The starting design is a 64-residue minibinder that sits against a MmyB-like transcription regulator ligand binding domain-containing protein from Saccharothrix, engaging it mainly through a strand and a helix.

Target sequence: MLHGILSGHEPYPALVVDRRWNLLLANQAVDLLLEGAAPELLRPPVNVLRLAVHPNELARRLVNPDEVRDHLLNRLAREASLTGDAELVALHDELARYGTAVPTPSEPAHEIALPVRVRDGDRVLSFLSTITTFGTALDVVLAELTVEAFYPADPQTVEALHARRSERNPAS

Starting design: EIELEIIVNSPAENLKPEQKKLLKEAIRETINPIDFEISKIELVKRDGGPPYLVFKVVQKDRNR

The two are predicted to dock like this:
């Protein structure tokens, strides 16, 4: 099931994380987001929030890095508060030290998800982030997993991602 | 039988009509290879926040 969802999501990035945001599975399109990442951050267990928030990784390629960072930290703080998970609290404290320390709001009405805008050479690719959940009787078991899937936010991104997939699988 | 929910992490009011159309087309493109289809598109309000788009997708029936 999960591998089919990930492969079917190509050419757009999709990944599966556990409750603590450690990467479990990713499709090939996720390589776009990991280009230039430090090798030590890619050694398992790979924490996707650490990769996204670290100033020398994905943030260097984002057009809106502070907005994305604040959104992710707010998400993490809310999850830590709702679950009481000490490891999520510790992760939040670690990641908050990477940038300007801003107290995270706990109210959902103040969370604004923004398109993720990533530089790819001379182009900017824009994505809408989504969460895929399983709406059947297995929700309790699958509550430990999150499928994060990215969709193109404009036609230029659609075209660019299809071109990148064709380059990986050239016609001959 | 199997139902998935795709929850957009942006409030529905922040999406322009052309972005919603593009998103719907992209979702179809990604679920069709695994024999799923969109069954319903809903606005869901959570904990006093603005409503979000949710796409309910179900496995296609094998009828022809």
């Amino acid at each position: 099931m999960l591998h089919g969802i990930l492969s079917g999501h190509e050419p757009y990035p999709a990944l599966v994380v556990d409750r603590r945001w450690n990467l479990l599975l990713a499709n090939q399109a996720v390589d776009l987001l990991l280009e230039g990442a430090a090798p030590e951050l890619l050694r398992p267990p790979v924490n996707v929030l650490r990769l996204a928030v670290h100033p020398n990784e994905l943030a260097r390629r984002l057009v809106n890095p502070d907005e994305v960072r604040d959104h992710l930290l707010n998400r993490l703080a809310r999850e830590a508060s709702l679950t009481g998970d000490a490891e999520l609290v510790a992760l939040h404290d670690e990641l908050a030290r990477y940038g300007t320390a801003v107290p995270t709001p706990s109210e959902p009405a103040h969370e604004i998800a923004l398109p993720v805008r990533v530089r790819d050479g001379d182009r900017v690719l824009s994505f809408l982030s989504t969460i895929t959940t399983f709406g059947t009787a297995l929700d309790v078991v699958l509550a430990e997993l999150t499928v994060e899937a990215f969709y193109p936010a404009d036609p230029q991104t659609v075209e660019a991602l299809h071109a990148r997939r064709s380059e990986r699988n050239p016609a001959s | 039988e199997i139902e998935l929910e795709i929850i957009v992490n942006s409030p529905a009011e922040n999406l322009k009509p052309e972005q919603k159309k593009l998103l719907k087309e992209a979702i179809r493109e990604t679920i069709n290879p695994i024999d799923f289809e969109i069954s319903k598109i809903e606005l869901v309000k959570r904990d006093g926040g603005p409503p979000y788009l949710v796409f309910k997708v179900v496995q296609k029936d094998r009828n022809r």

The binder's first strand pairs with a target strand: binder E3, E5, I7 and the following loop residue N9 form backbone hydrogen bonds with target G135, T133, I131 and S129, respectively. Along the binder's helix, L22, L23, A26 and I27 cover a patch around target Y151 and P152, while binder E29 and T30 reach target Y12. All structures and outcomes here are computed, so each verdict reflects a predicted interface rather than a measured affinity. Every mutant is made from and compared with the best design so far, the incumbent.

The first mutant combines E5D, V8A and T30V, and is predicted to bind more weakly. D5 keeps the backbone bond to target T133, and position 8 stays peripheral. Valine replaces the hydroxyl of T30 with a methyl and adds contact with target Y151, but neighbouring E29 loses its hydrogen bond to target H162. No single mutation can be blamed.

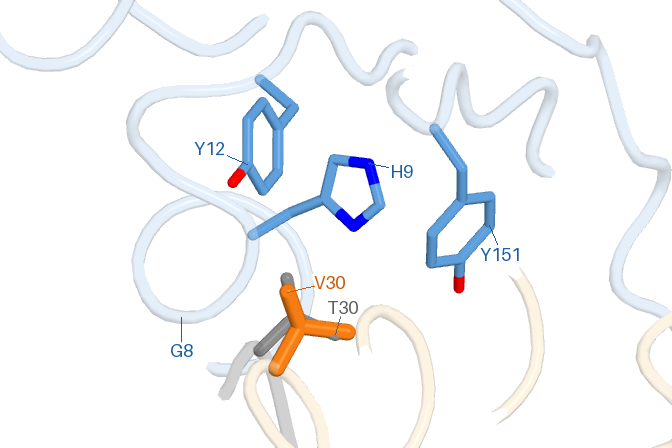
T30V beside target H9, Y12 and Y151, with the old side chain gray, the new one orange and target residues blue. The close-ups each come from a single predicted structure, whose polar contacts are dashed; the text goes by what most predictions agree on, which may be fewer bonds.

With E5L, Q19V, T30L and F36Y, the modelled interface deteriorates sharply. The binder can no longer be placed reliably, leaving no new contacts to interpret. Leucine may be too bulky where T30 rested against target H9 and Y12, though the other mutations could contribute.

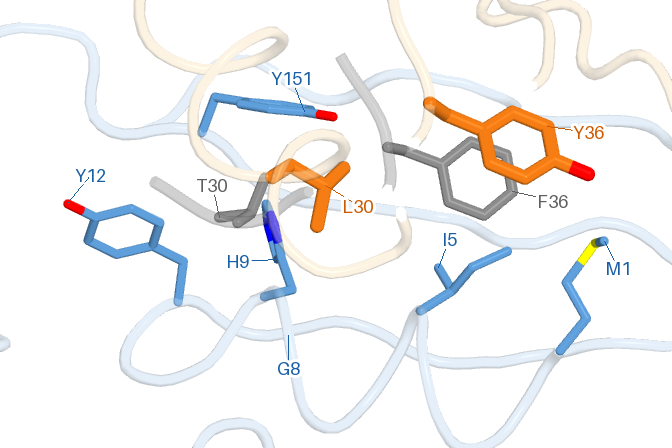
T30L and F36Y with target M1, I5, H9 and Y12.

E5Y, L22K and I34V together are predicted to be deleterious. Y5 keeps its backbone bond and spreads over target G135, T136 and L138, while V34 still meets target G4 and I5. K22, however, gives up leucine's hold on target A153, D154, P155 and V158. Losing that helix packing plausibly outweighs the tyrosine's gains.

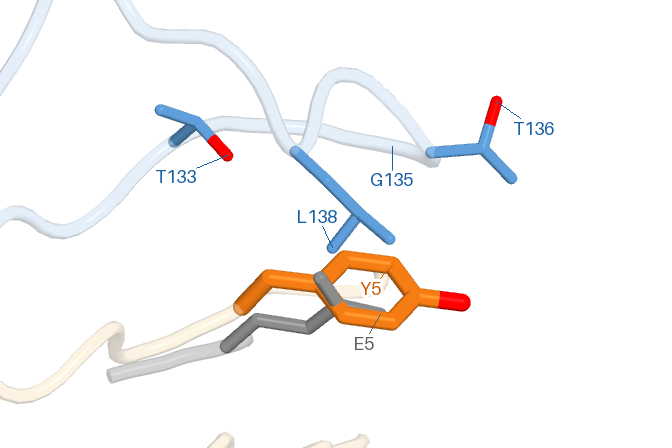
E5Y alongside target T133, G135, T136 and L138.

A mutant carrying I7A, S10Y, A26E and E29S is expected to bind about as well as the incumbent, which stays. A7 preserves strand pairing, and Y10 trades a hydrogen bond to target A113 for packing against target A113 and L128. S29 loses the bonds to target Y12 and H162, but E26, a helical turn away, now bonds to that tyrosine and may compensate.

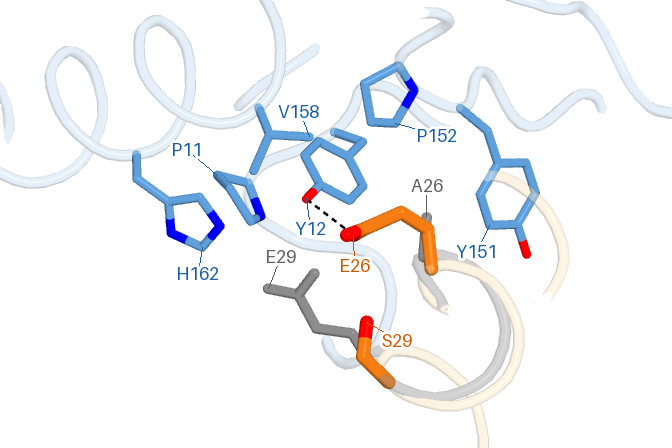
A26E and E29S near target Y12, Y151, P152 and H162.

The combination of E1S, V8A, A26G and T30V is predicted to be neutral. Glycine gives up the contact with target P152, while V30 exchanges target Y12 for Y151. V8A and T30V also appeared in the first mutant, a reminder that a group's outcome cannot be assigned to each member.

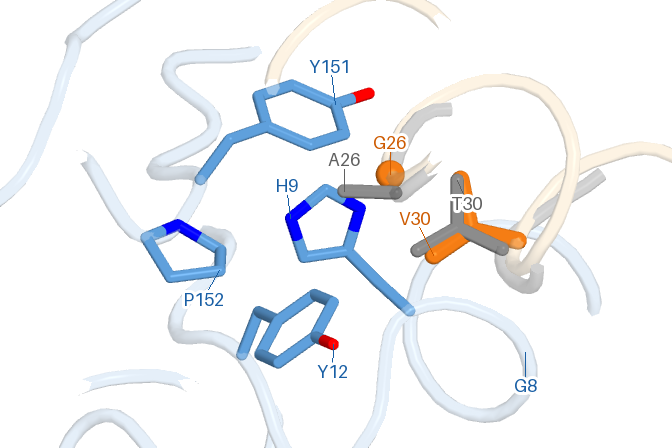
T30V and A26G with target H9, Y12, Y151 and P152.

E1D, I2L and L15Q leave predicted binding essentially unchanged. D1 gains a backbone hydrogen bond to target T136, and L2 covers target M1 as isoleucine did. Q15 largely withdraws from target L128, so that hydrophobic contact seems either dispensable or offset here.

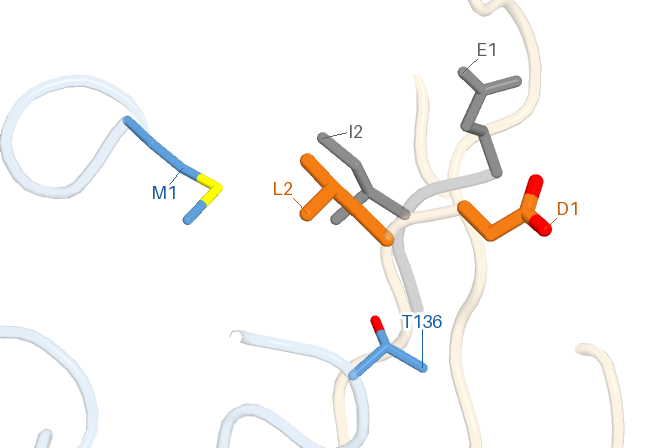
I2L and E1D beside target M1 and T136.

Combining E1D, A26F and E29D gives what is expected to be a weaker binder. The phenylalanine ring lies against target Y12, Y151 and P152, but the shorter D29 loses the bonds to target Y12 and H162. Binder L22 also slips off target A153 and D154. Extra aromatic surface apparently does not repay these losses along the helix.

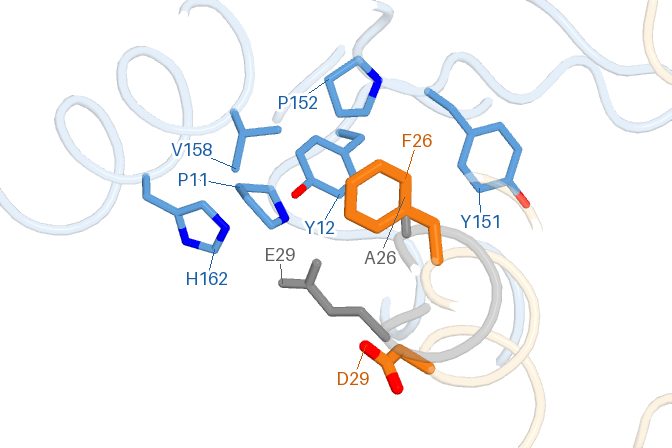
A26F and E29D among target Y12, Y151, P152 and H162.

The mutant with L4D, E29Q and D47S is predicted to bind more weakly. Aspartate puts a charge where leucine lay against target T132 and F134, and the flanking binder residues E3 and E5 lose their backbone bonds, suggesting a fraying strand. Q29 moves its hydrogen bonding to the backbone of target E10, and S47 forfeits a salt bridge with target R78.

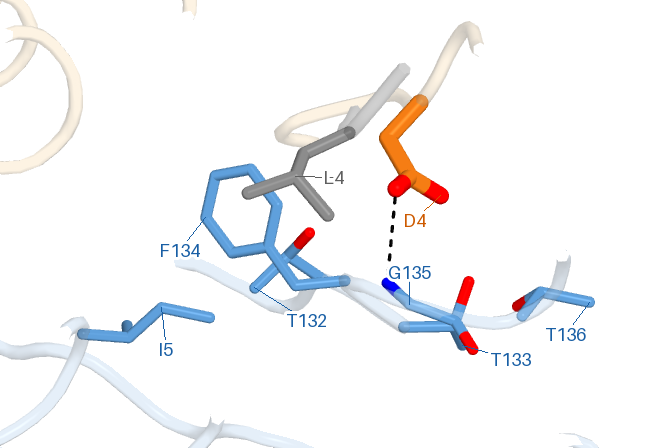
L4D against target T132, T133, F134 and G135.

L4S, E5S and L15R are predicted to be strongly deleterious as a set. No dependable binding arrangement emerges. Both leucines supplied hydrophobic contact, L4 with target T132 and F134 and L15 with target L128, so making both polar may remove too much packing.

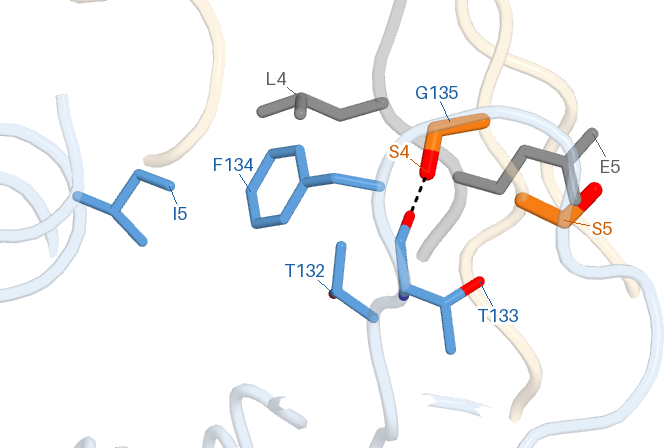
L4S and E5S along target T132, T133 and F134.

Introducing I6H, V8P, I34L and D47R is expected to yield a much weaker binder. Its position on the target is uncertain, so only general chemistry offers clues. Proline tends to disturb strands, histidine is more polar than the isoleucine that met target T130, and R47 reverses the charge that paired with target R78.

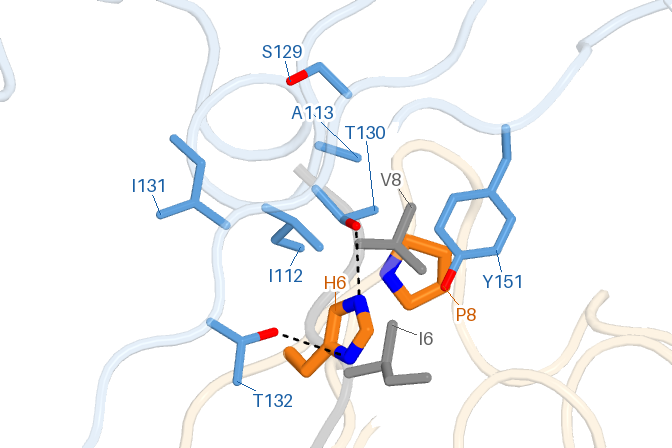
I6H and V8P with target S129, T130, I131 and T132.

Under L4F, E5D, N9F and T30V, the modelled interface deteriorates greatly. The contacts do not explain this well: strand pairing persists, F4 retains leucine's partners, and F9 additionally reaches target H71 and R75. The side-chain hydrogen bond from N9 to target S129 does disappear, and a large nonpolar ring may suit that polar site poorly.

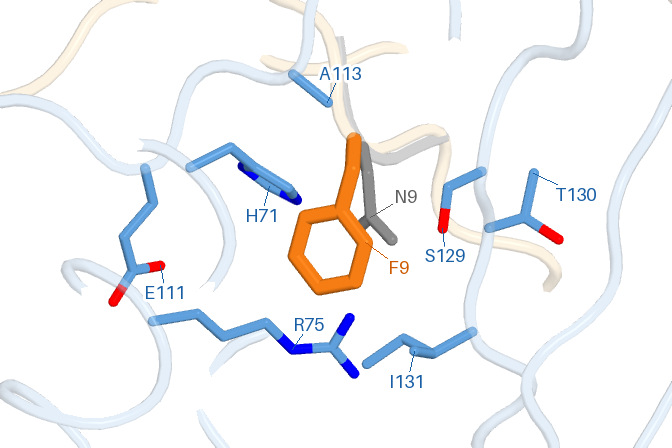
N9F near target H71, R75, S129 and I131.

E1S, E5D and I27V produce a mutant that is predicted to bind more tightly. S1 has no lasting target contact, D5 keeps the backbone bond to target T133, and V27 still touches target Y151. Binder A26 now meets that tyrosine too, and binder P33 reaches target G8. The smaller valine may let the helix settle, but its effect is not isolated. All three mutations carry forward in the new incumbent.

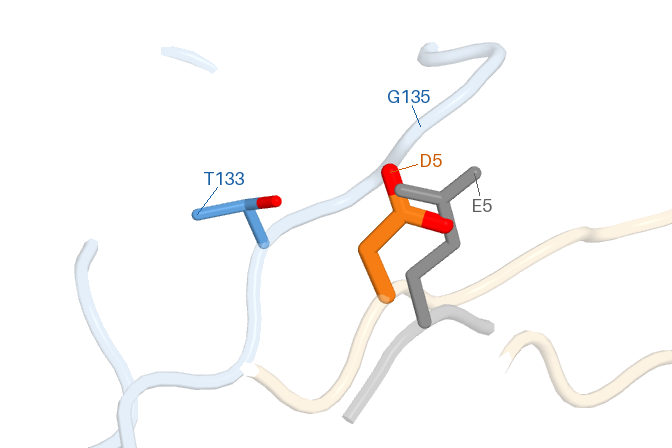
E5D beside target T133 and G135.

Adding E3D, N9Q and R46Y is predicted to be neutral, and none is retained. D3 and Q9 maintain their backbone bonds, although Q9 lacks asparagine's side-chain bond to target S129. Y46 removes a positive charge near target R78, which should ease repulsion but brings no net gain in this combination.

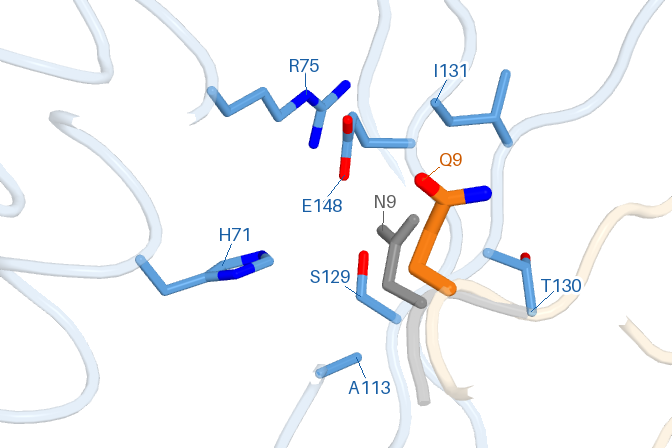
N9Q with target R75, S129, T130 and I131.

The V8A, L15M and T30V mutant is expected to be a weaker binder. In this incumbent V8 rests against target T130, which alanine only grazes, and M15 similarly loosens contact with target L128. V30 adds target Y151, apparently too little to offset the thinner packing elsewhere.

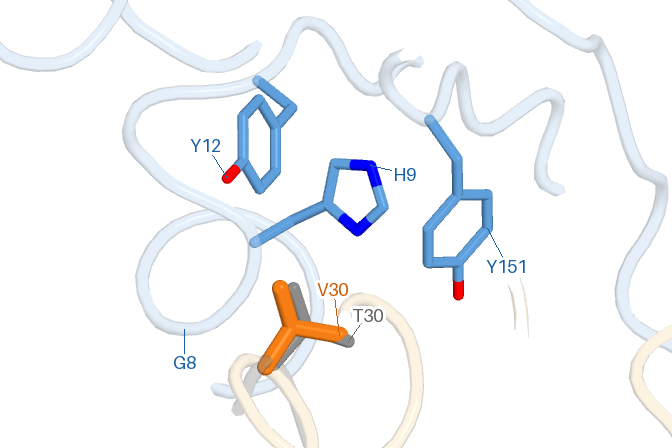
T30V among target G8, H9, Y12 and Y151.

With I7T, N9Q, S10T and N14K, the modelled interface improves. Q9 now hydrogen-bonds to target R75 as well as S129, and K14 lies against target I112, where asparagine had no stable contact. T7 and T10 preserve the bonds to the backbones of target I131 and A113. Glutamine's reach may help, but it did not make these side-chain bonds in the earlier N9Q mutant, so its neighbours probably matter. This mutant becomes the incumbent, with all four mutations kept.

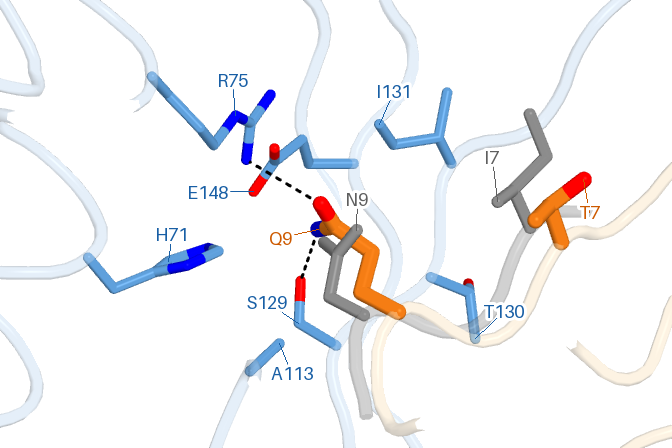
N9Q and I7T near target R75, S129 and I131.

Together, E3V, Q9R and K14G are predicted to be deleterious. The binder shifts: R9 pairs with the backbone of target I131 instead of S129, V3 loses the bond to target G135, and L4 leaves target T132 and F134. G14 also gives up target I112. Repulsion between the new arginine and target R75 could contribute to this slip in register.

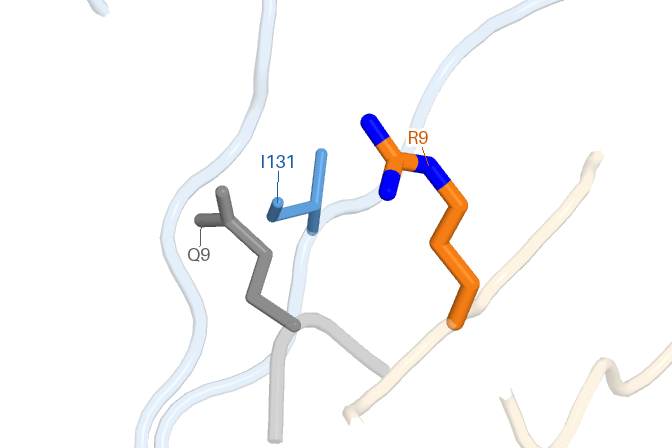
Q9R beside target I131, with the old binder overlaid on the new pose.

A mutant bearing E3R, V8P, L15H and E29Q is predicted to bind far more weakly. R3 and P8 retain their predecessors' contacts, but binder Q9 loses its side-chain bonds to target R75 and S129, perhaps because the adjacent proline constrains it. H15 only brushes target L128, and Q29 leaves target Y12 and H162 for the backbone of target G8 and E10.

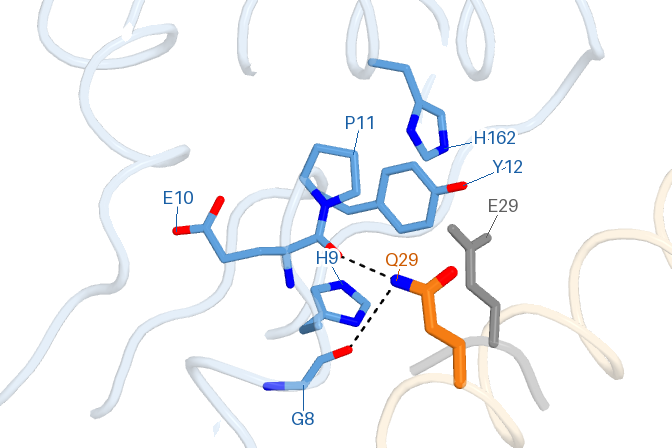
E29Q with target G8, E10, Y12 and H162.

Q19E, I38V and L53V are expected to make little difference to binding. E19 settles against target A153, while binder E29 loses some packing on target Y12. Positions 38 and 53, in the binder's second and third strands, have no persistent target contact before or after. The incumbent stands.

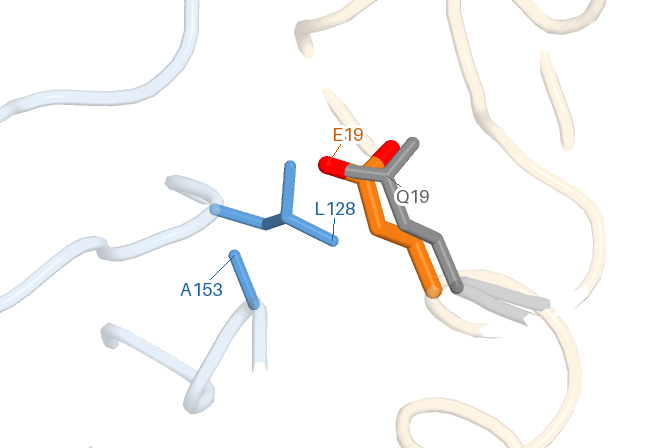
Q19E near target L128 and A153.

The best design overall therefore carries E1S, E5D, I7T, N9Q, S10T, N14K and I27V. It is predicted to bind more tightly than the starting design, and its interface is modelled with confidence.

Final design: SIELDITVQTPAEKLKPEQKKLLKEAVRETINPIDFEISKIELVKRDGGPPYLVFKVVQKDRNR

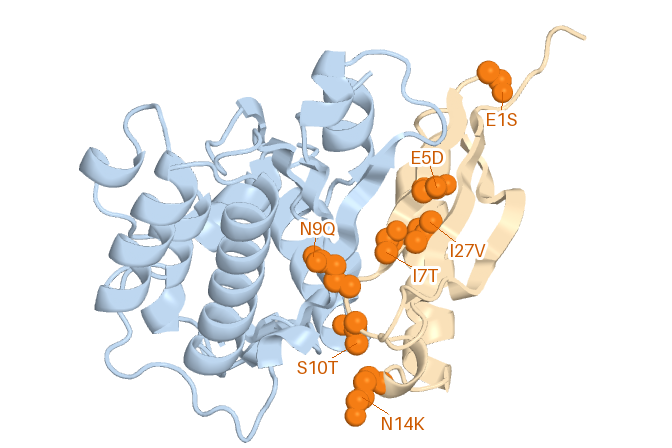
The whole final complex, with the target pale blue, the binder pale orange and side chains that differ from the start as orange spheres.

For this target, the predictions favor a binder strand held in register by backbone bonds from positions 3, 5, 7 and 9. Side chains at 3, 5 and 7 have some latitude, while the intervening L4, I6 and V8 supply aliphatic packing against target T130, T132 and F134. In the following loop, the favored combination is a neutral amide at 9 that reaches target R75 and S129, a small hydroxyl side chain at 10, and lysine at 14 against target I112.

On the binder's helix, the predictions favor leucines at 22 and 23 and compact side chains at 26, 27 and 30, covering the surface around target Y151. They also favor a glutamate that hydrogen-bonds to target Y12, supplied by position 29 in the best design. Because every mutation was tested in company, the warnings are tentative, but the predictions argue against polar residues at 4, proline at 8, phenylalanine or arginine at 9, lysine at 22, leucine at 30, and giving up the bonds of E29 without a replacement.